# Minibinder variants against a HEPN domain-containing protein

The target was a HEPN domain-containing protein from Thermococcus.

Target sequence: MSYKEWLKKAEKDLILSRLSLSEGIYDYAAFHAQQCAEKALKAFLVWSSKPIKKTHDIGELIILCSQIDGEFMELFELDVDLLTAYAVEARYPTLHEPDREEAERAIELAEIALSFVKSKITSP

Starting binder: SEEETEMLKRRFRRMMAFLRKFLSELEGSGTPEEAEELFGMTKEEFRAFVAEFLEIGRVLMRQ

Computed backbone of the complex, before any changes:
Amino acid sequence: MSYKEWLKKAEKDLILSRLSLSEGIYDYAAFHAQQCAEKALKAFLVWSSKPIKKTHDIGELIILCSQIDGEFMELFELDVDLLTAYAVEARYPTLHEPDREEAERAIELAEIALSFVKSKITSP
Amino acid sequence: SEEETEMLKRRFRRMMAFLRKFLSELEGSGTPEEAEELFGMTKEEFRAFVAEFLEIGRVLMRQ
Repeated sequence: MSYKEWLKKAEKDLILSRLSLSEGIYDYAAFHAQQCAEKALKAFLVWSSKPIKKTHDIGELIILCSQIDGEFMELFELDVDLLTAYAVEARYPTLHEPDREEAERAIELAEIALSFVKSKITSP
Repeated sequence: SEEETEMLKRRFRRMMAFLRKFLSELEGSGTPEEAEELFGMTKEEFRAFVAEFLEIGRVLMRQ
């Protein structure tokens, strides 16, 4: 799968997260926000000719990307790795669902990750 | 407070590093049974750990 296909899938997840938010389905909004960031970071790894690790840990993906471009550590400064909670929640739903504020913040973090990756990828 | 938030972020990130193996495959890994084999945790202990992790994440995301 090309890096462009990964970015397209990330964009679709962002669209789904925004739609879920507008419908008041906050757990889906947060989940798709995490999926957007995951796919965006994987797109950067593919663009950089690196193998993709099967992981849902956003912090791990940021570290892998930072080994190529140290500026990716800024995503930790911006708390983008907090999105990992929603990958765990999707697998182990043992707490209350996210509320609107959490879903809005999750989407904001996904937008940060996607925009950051897009700015780093040079397109002809 | 700002100090309490930073302490919670550190705790979250440490717990996430522990859970990393359970996050590495979407289907078929990271089960409570694997936690028992790998870390000597009961299913109840694993669920409690995950519940704490998610609660900290919730607090941080609400700010």

All structures and effects on binding reported here were computed, not measured in an experiment.

## R13Y

The R13Y replacement severely compromised predicted affinity. In the parent, this helix 1 arginine formed salt bridges with target D79 and D81 and a hydrogen bond to the F76 backbone. The variant could not be placed reliably, probably because tyrosine lacked the charge to pair with those acids. R13 stayed.

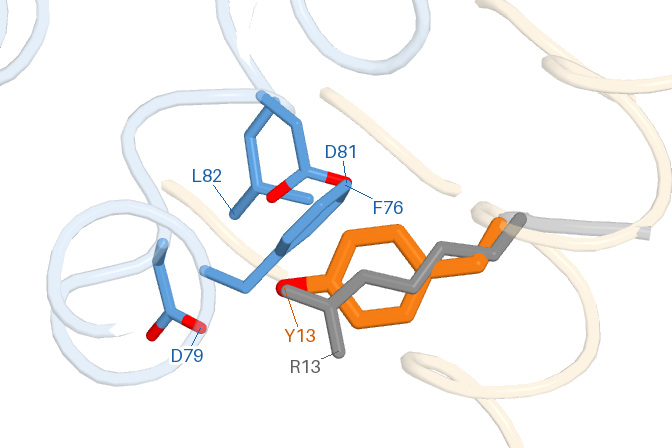
R13Y overlaid on the parent's pose, with the old side chain gray, the new one orange and target F76, D79, D81 and L82 blue. Each close-up shows one of several predicted models, with close polar atoms joined by dashes; the discussion ignores those that don't recur across predictions.

## L19K

Here is what L19K did: it sharply lowered predicted affinity. The helix 1 leucine had only grazed target V88, yet lysine left the binding mode uncertain. A charge may have been costly in nonpolar surroundings, and L19 was retained.

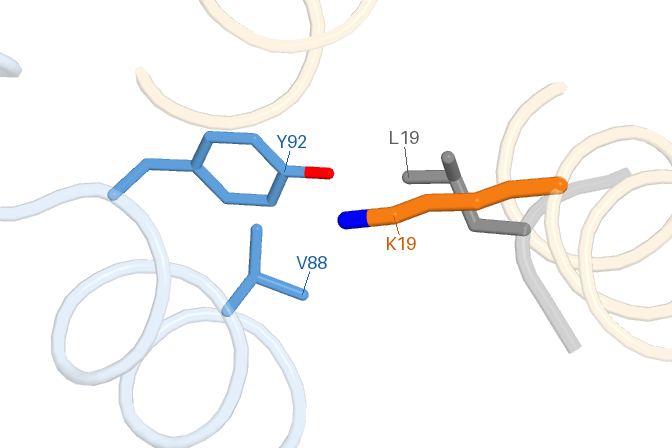
L19K with target V88 and Y92.

## R47E

The R47E variant was a keeper, predicted to bind better, and became the parent. On helix 3, arginine had brushed target T94, whereas glutamate brushed L95. Such light contacts did not explain the gain.

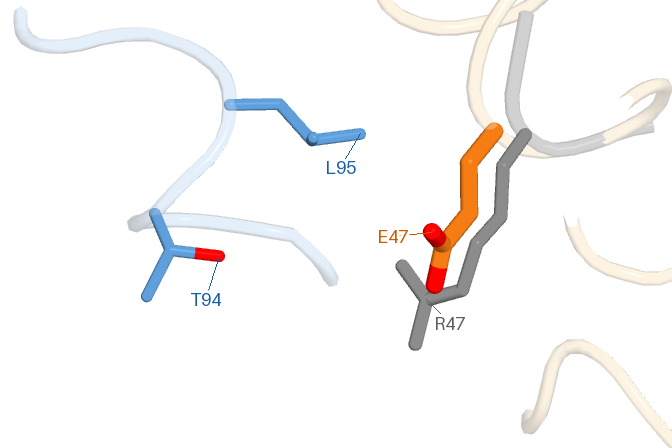
R47E with target T94 and L95.

## L23Y, L60V and M61F

Against the parent, L23Y, L60V and M61F were together predicted to make a far poorer binder. Binder L23 had lightly touched target V88 and R91, binder L60 had rested on target L82, and binder M61 had nestled among target L82, Y86, R105, A106 and L109. No dependable complex emerged. The new rings may have fitted badly, but no single replacement could be blamed, and all were dropped.

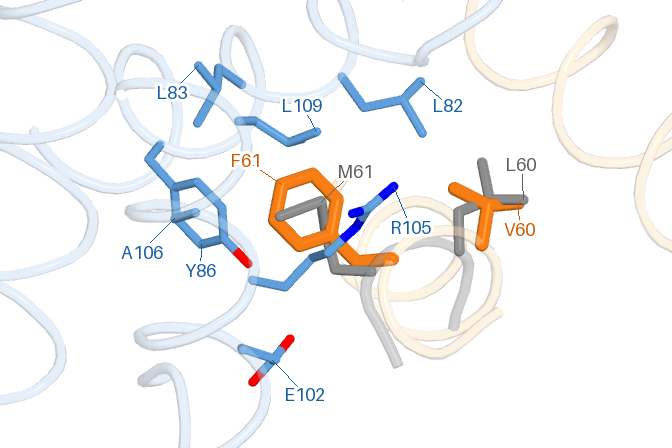
M61F and L60V with target residues including L82, Y86, R105, A106 and L109.

## M16A

The M16A replacement boosted predicted affinity and was carried forward. Methionine on helix 1 had lain against target D57 and T84, while alanine scarcely reached D57. Binder F22 now met target R91, and binder L23 gained contact with target D57 and a backbone-to-backbone hydrogen bond with H56, although binder R58 lost its hydrogen bond to target H96. The smaller side chain may have let the end of helix 1 settle closer.

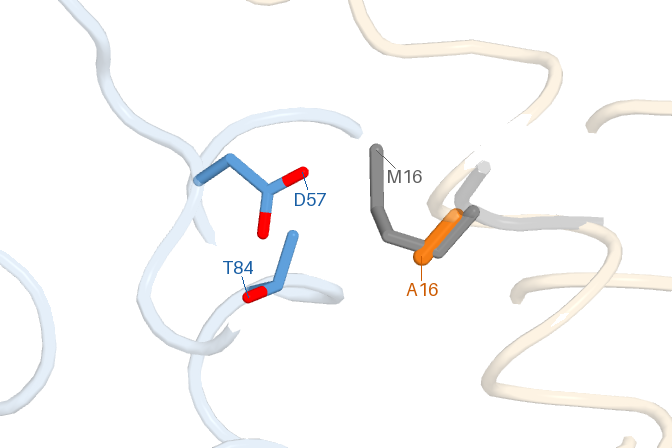
M16A with target D57 and T84.

## E55I

E55I kept predicted affinity about the same. Neither residue at this helix 3 position held a steady target contact. Small changes elsewhere, including a new hydrogen bond from binder E47 to target Y92 and lost contact between binder L54 and target H96, brought no net benefit. E55 stayed.

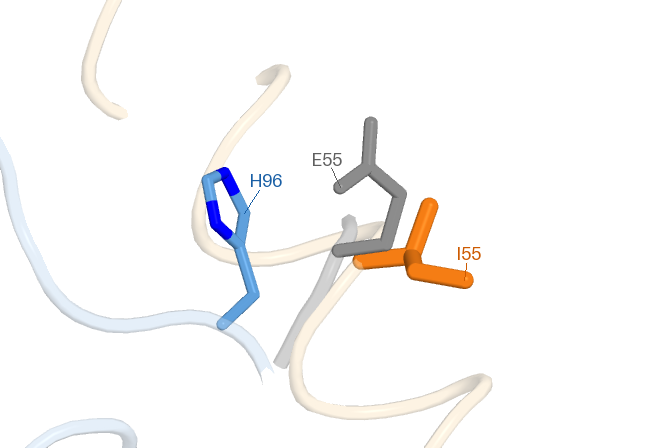
E55I with target H96.

## S29P

The S29P variant showed no real gain or loss in computed binding and was not adopted. This loop residue hydrogen-bonded to target R91 through its backbone, an interaction that proline preserved.

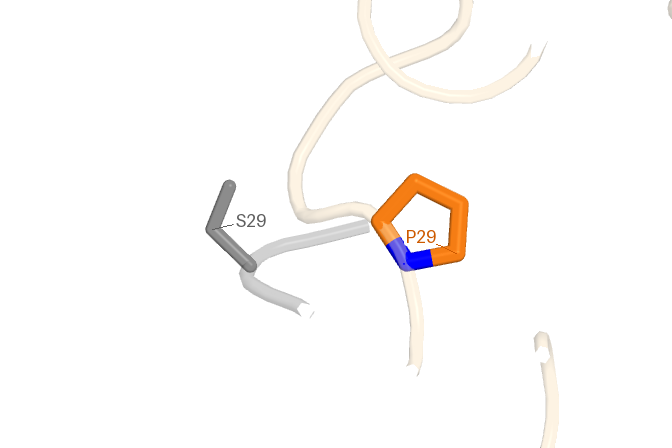
S29P, with the parent overlaid on the variant's pose.

## L19F

Compared with the parent, L19F was predicted to leave a poorer binder. Phenylalanine pressed against target V88, which leucine had only skimmed, but binder F22 lost contact with target R91 and binder L23 with target T84. The ring may have gained its contact at its neighbours' expense, and it was rejected.

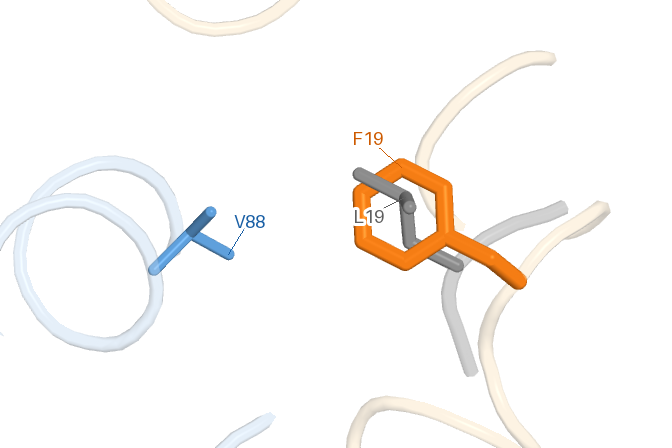
L19F with target V88.

## L60F

The L60F replacement badly compromised modelled affinity and was discarded. Both side chains sat against target L82 from helix 3, and binder M61 even added contact with target E102. The contacts did not account for the loss, though a rigid ring may have fitted less well than leucine.

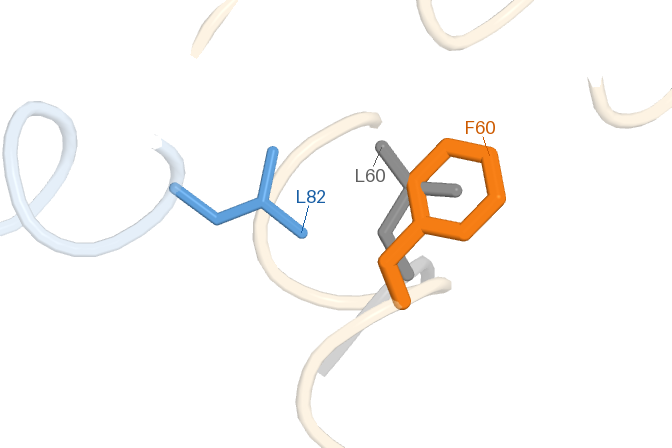
L60F with target L82.

## R20L, E25I and E52Q

Together, R20L, E25I and E52Q lowered predicted affinity, and none was kept. On helix 1, R20 had formed salt bridges with target D57 and E60; leucine instead leaned on target H56, D57 and T84. Binder E25 had engaged target K42, K54 and H56 while lying near the like-charged E38, whereas isoleucine made no lasting contact. Binder position 52 had none in either form. Lost charge pairing was a plausible cause, but the replacements were not tested separately.

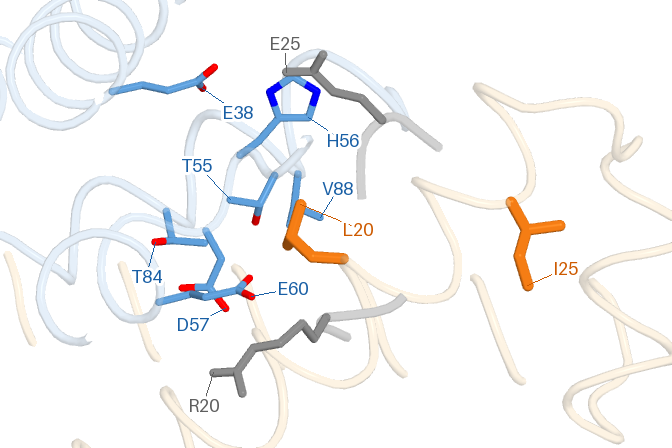
R20L and E25I with target residues including E38, H56, D57, E60 and T84.

## L26F

The L26F variant brought neither gain nor loss in expected binding. The loop leucine had rested against target K54, and phenylalanine touched it only faintly, suggesting that this contact mattered little. The parent stood.

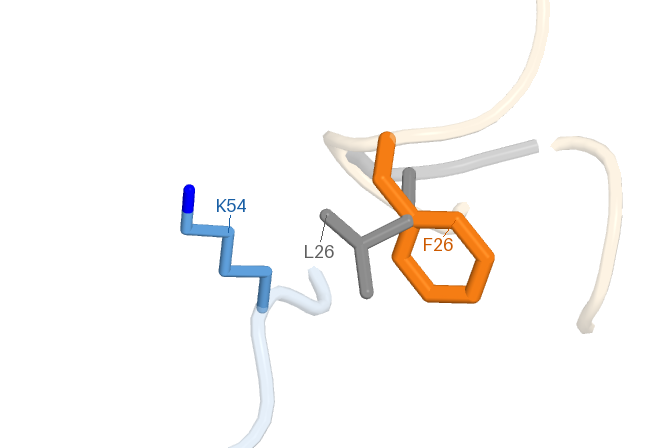
L26F with target K54.

## L23F, F53V and L60Y

Relative to the parent, L23F, F53V and L60Y were predicted to give a much poorer binder. Binder L23 had contacted target D57, T84 and V88 and hydrogen-bonded to the H56 backbone. On helix 3, F53 had covered target A85 and V88, and binder L60 had met target L82. The variant had no trustworthy placement, perhaps because several nonpolar side chains changed size at once. It was dropped.

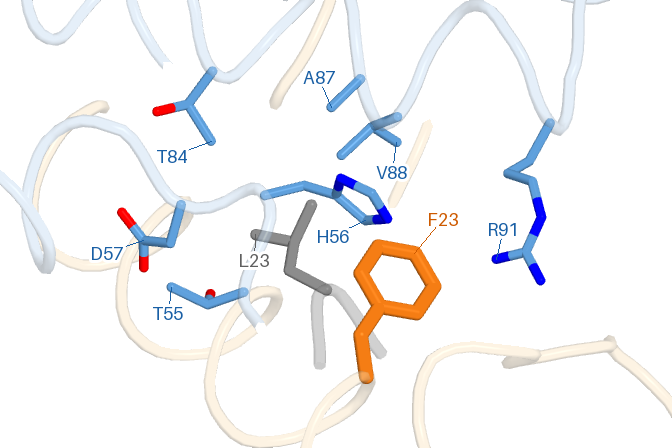
L23F overlaid on the parent's pose, with target residues including H56, D57, T84 and V88.

## R13H, A51I and L54M

The R13H, A51I and L54M replacements greatly compromised predicted affinity and were set aside. Histidine lay against target F76 but lacked arginine's hydrogen bond to that backbone and its salt bridge with target D81. On helix 3, I51 made fuller contact with target L95, while binder M54 kept target V88, E89 and H96 but lost A85. The result fitted a need for arginine, as with R13Y, without isolating it.

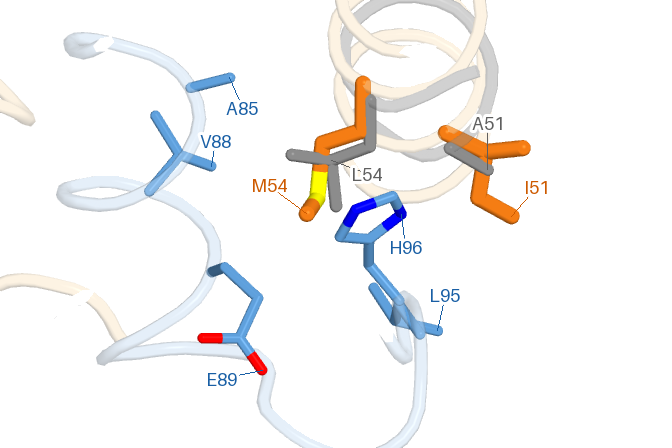
L54M and A51I with target A85, V88, E89, L95 and H96.

## G30I

Here is what G30I did: it raised predicted affinity, and the variant became the parent. The loop glycine had hardly reached target R91, whereas isoleucine lay against target Y92. Binder E47 also gained a hydrogen bond to that tyrosine, and binder E25 left both target E38 and K42. Better coverage of the aromatic ring probably helped.

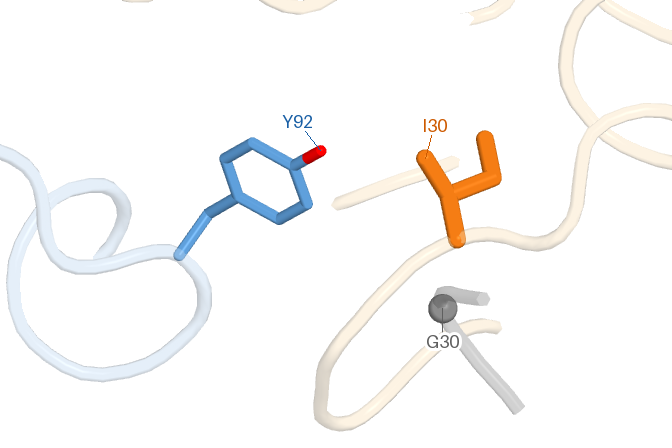
G30I with target Y92, the parent overlaid on the variant's pose.

## F12S

The F12S variant was one to drop, predicted to bind far worse. Phenylalanine on helix 1 had covered target L82 and A85, but serine held no steady contact. The binder shifted, its F22 losing target R91 and its L23 losing target A87 and the hydrogen bond to H56. The ring appeared to anchor the helix.

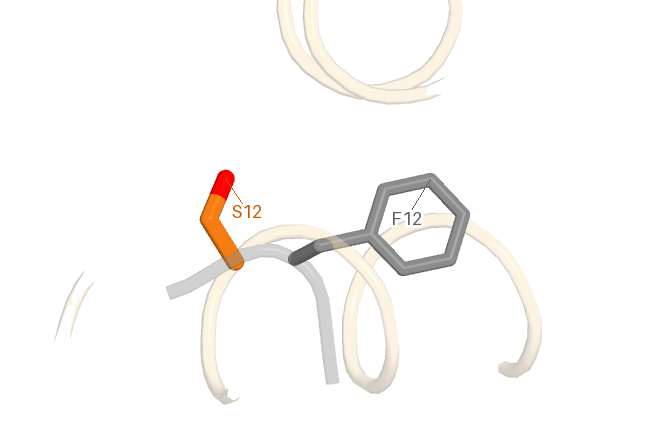
F12S, with the parent overlaid on the variant's pose.

## L60Y

Against the parent, L60Y was predicted to leave a far poorer binder and was rejected. Leucine had sat on target L82, and with tyrosine the complex could not be modelled with confidence. Alongside L60F, this suggested that the site tolerated aromatic bulk poorly.

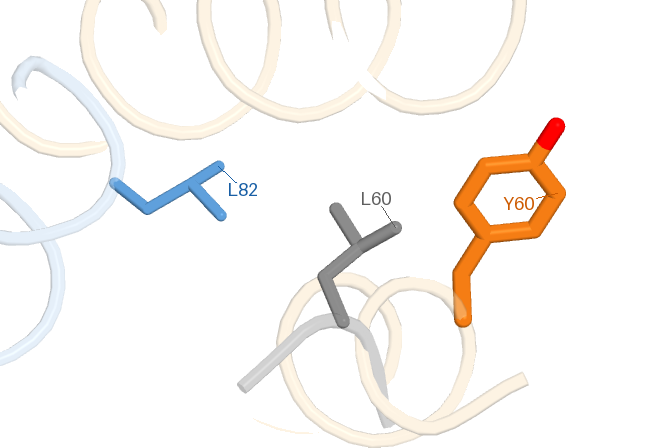
L60Y overlaid on the parent's pose, with target L82.

## F12Y, S29P and I30P

The F12Y, S29P and I30P replacements together boosted predicted affinity and were kept. Tyrosine preserved the ring's contacts with target L82 and A85 and added hydrogen bonding to the backbone of D81, L82 and A85. In the loop, binder P29 settled against target Y92 while binder P30 only brushed it, and the backbone of binder E27 gained a hydrogen bond to target R91. The hydroxyl, a stiffer loop or both may have helped. Only S29P had been tried alone, with little effect on an earlier parent.

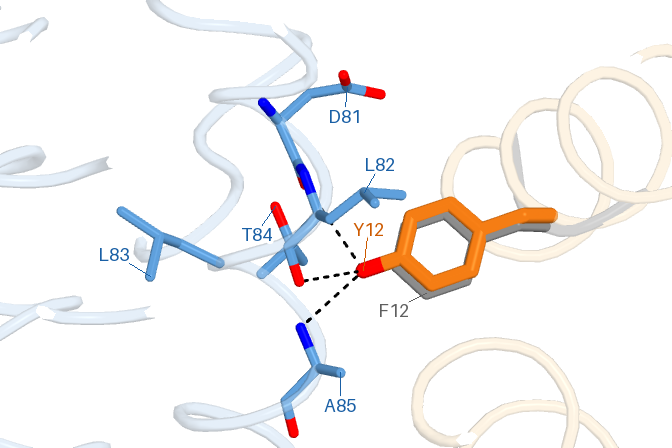
F12Y with target D81, L82, L83, T84 and A85.

## F12Y, M16A, S29P, G30P and R47E combined

The best design carried these replacements and was predicted to bind far better than the start, with a confidently modelled interface.

Final binder: SEEETEMLKRRYRRMAAFLRKFLSELEGPPTPEEAEELFGMTKEEFEAFVAEFLEIGRVLMRQ

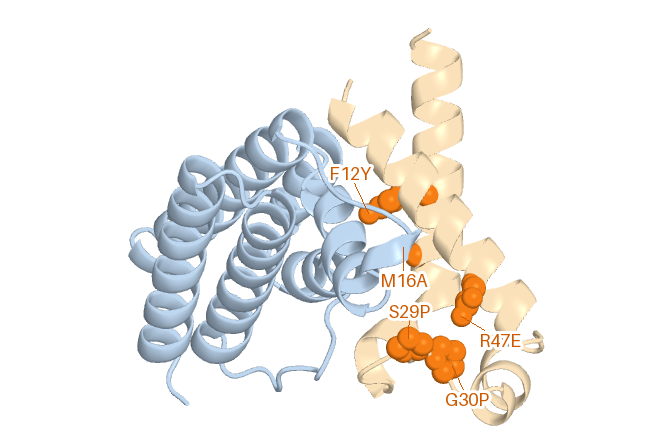
The final complex, with the target pale blue, the binder pale orange and side chains that differ from the start as orange spheres.

## What the predictions favored

The predictions favored a nonpolar core over target L82, A85 and V88: an aromatic ring at binder position 12, leucines at 23, 54 and 60, F53, and M61 reaching toward target Y86 and L109. Binder positions 23, 53, 54 and 61 changed only in combinations, so their preferences were less certain.

Around that core, positive side chains paired with acids: binder K9 and R13 at target D79 and D81, binder R20 at target D57 and E60, and binder R62 at target D99 and E101. The models also favored a small residue at binder position 16, glutamate at 47, and a nonpolar loop residue at 29 or 30 joining F22, F46 and V50 around target Y92.

The binder changes to avoid were aromatic rings at 60, lysine or phenylalanine at 19, a small polar residue at 12, and loss of arginine at 13 or, less certainly, at 20.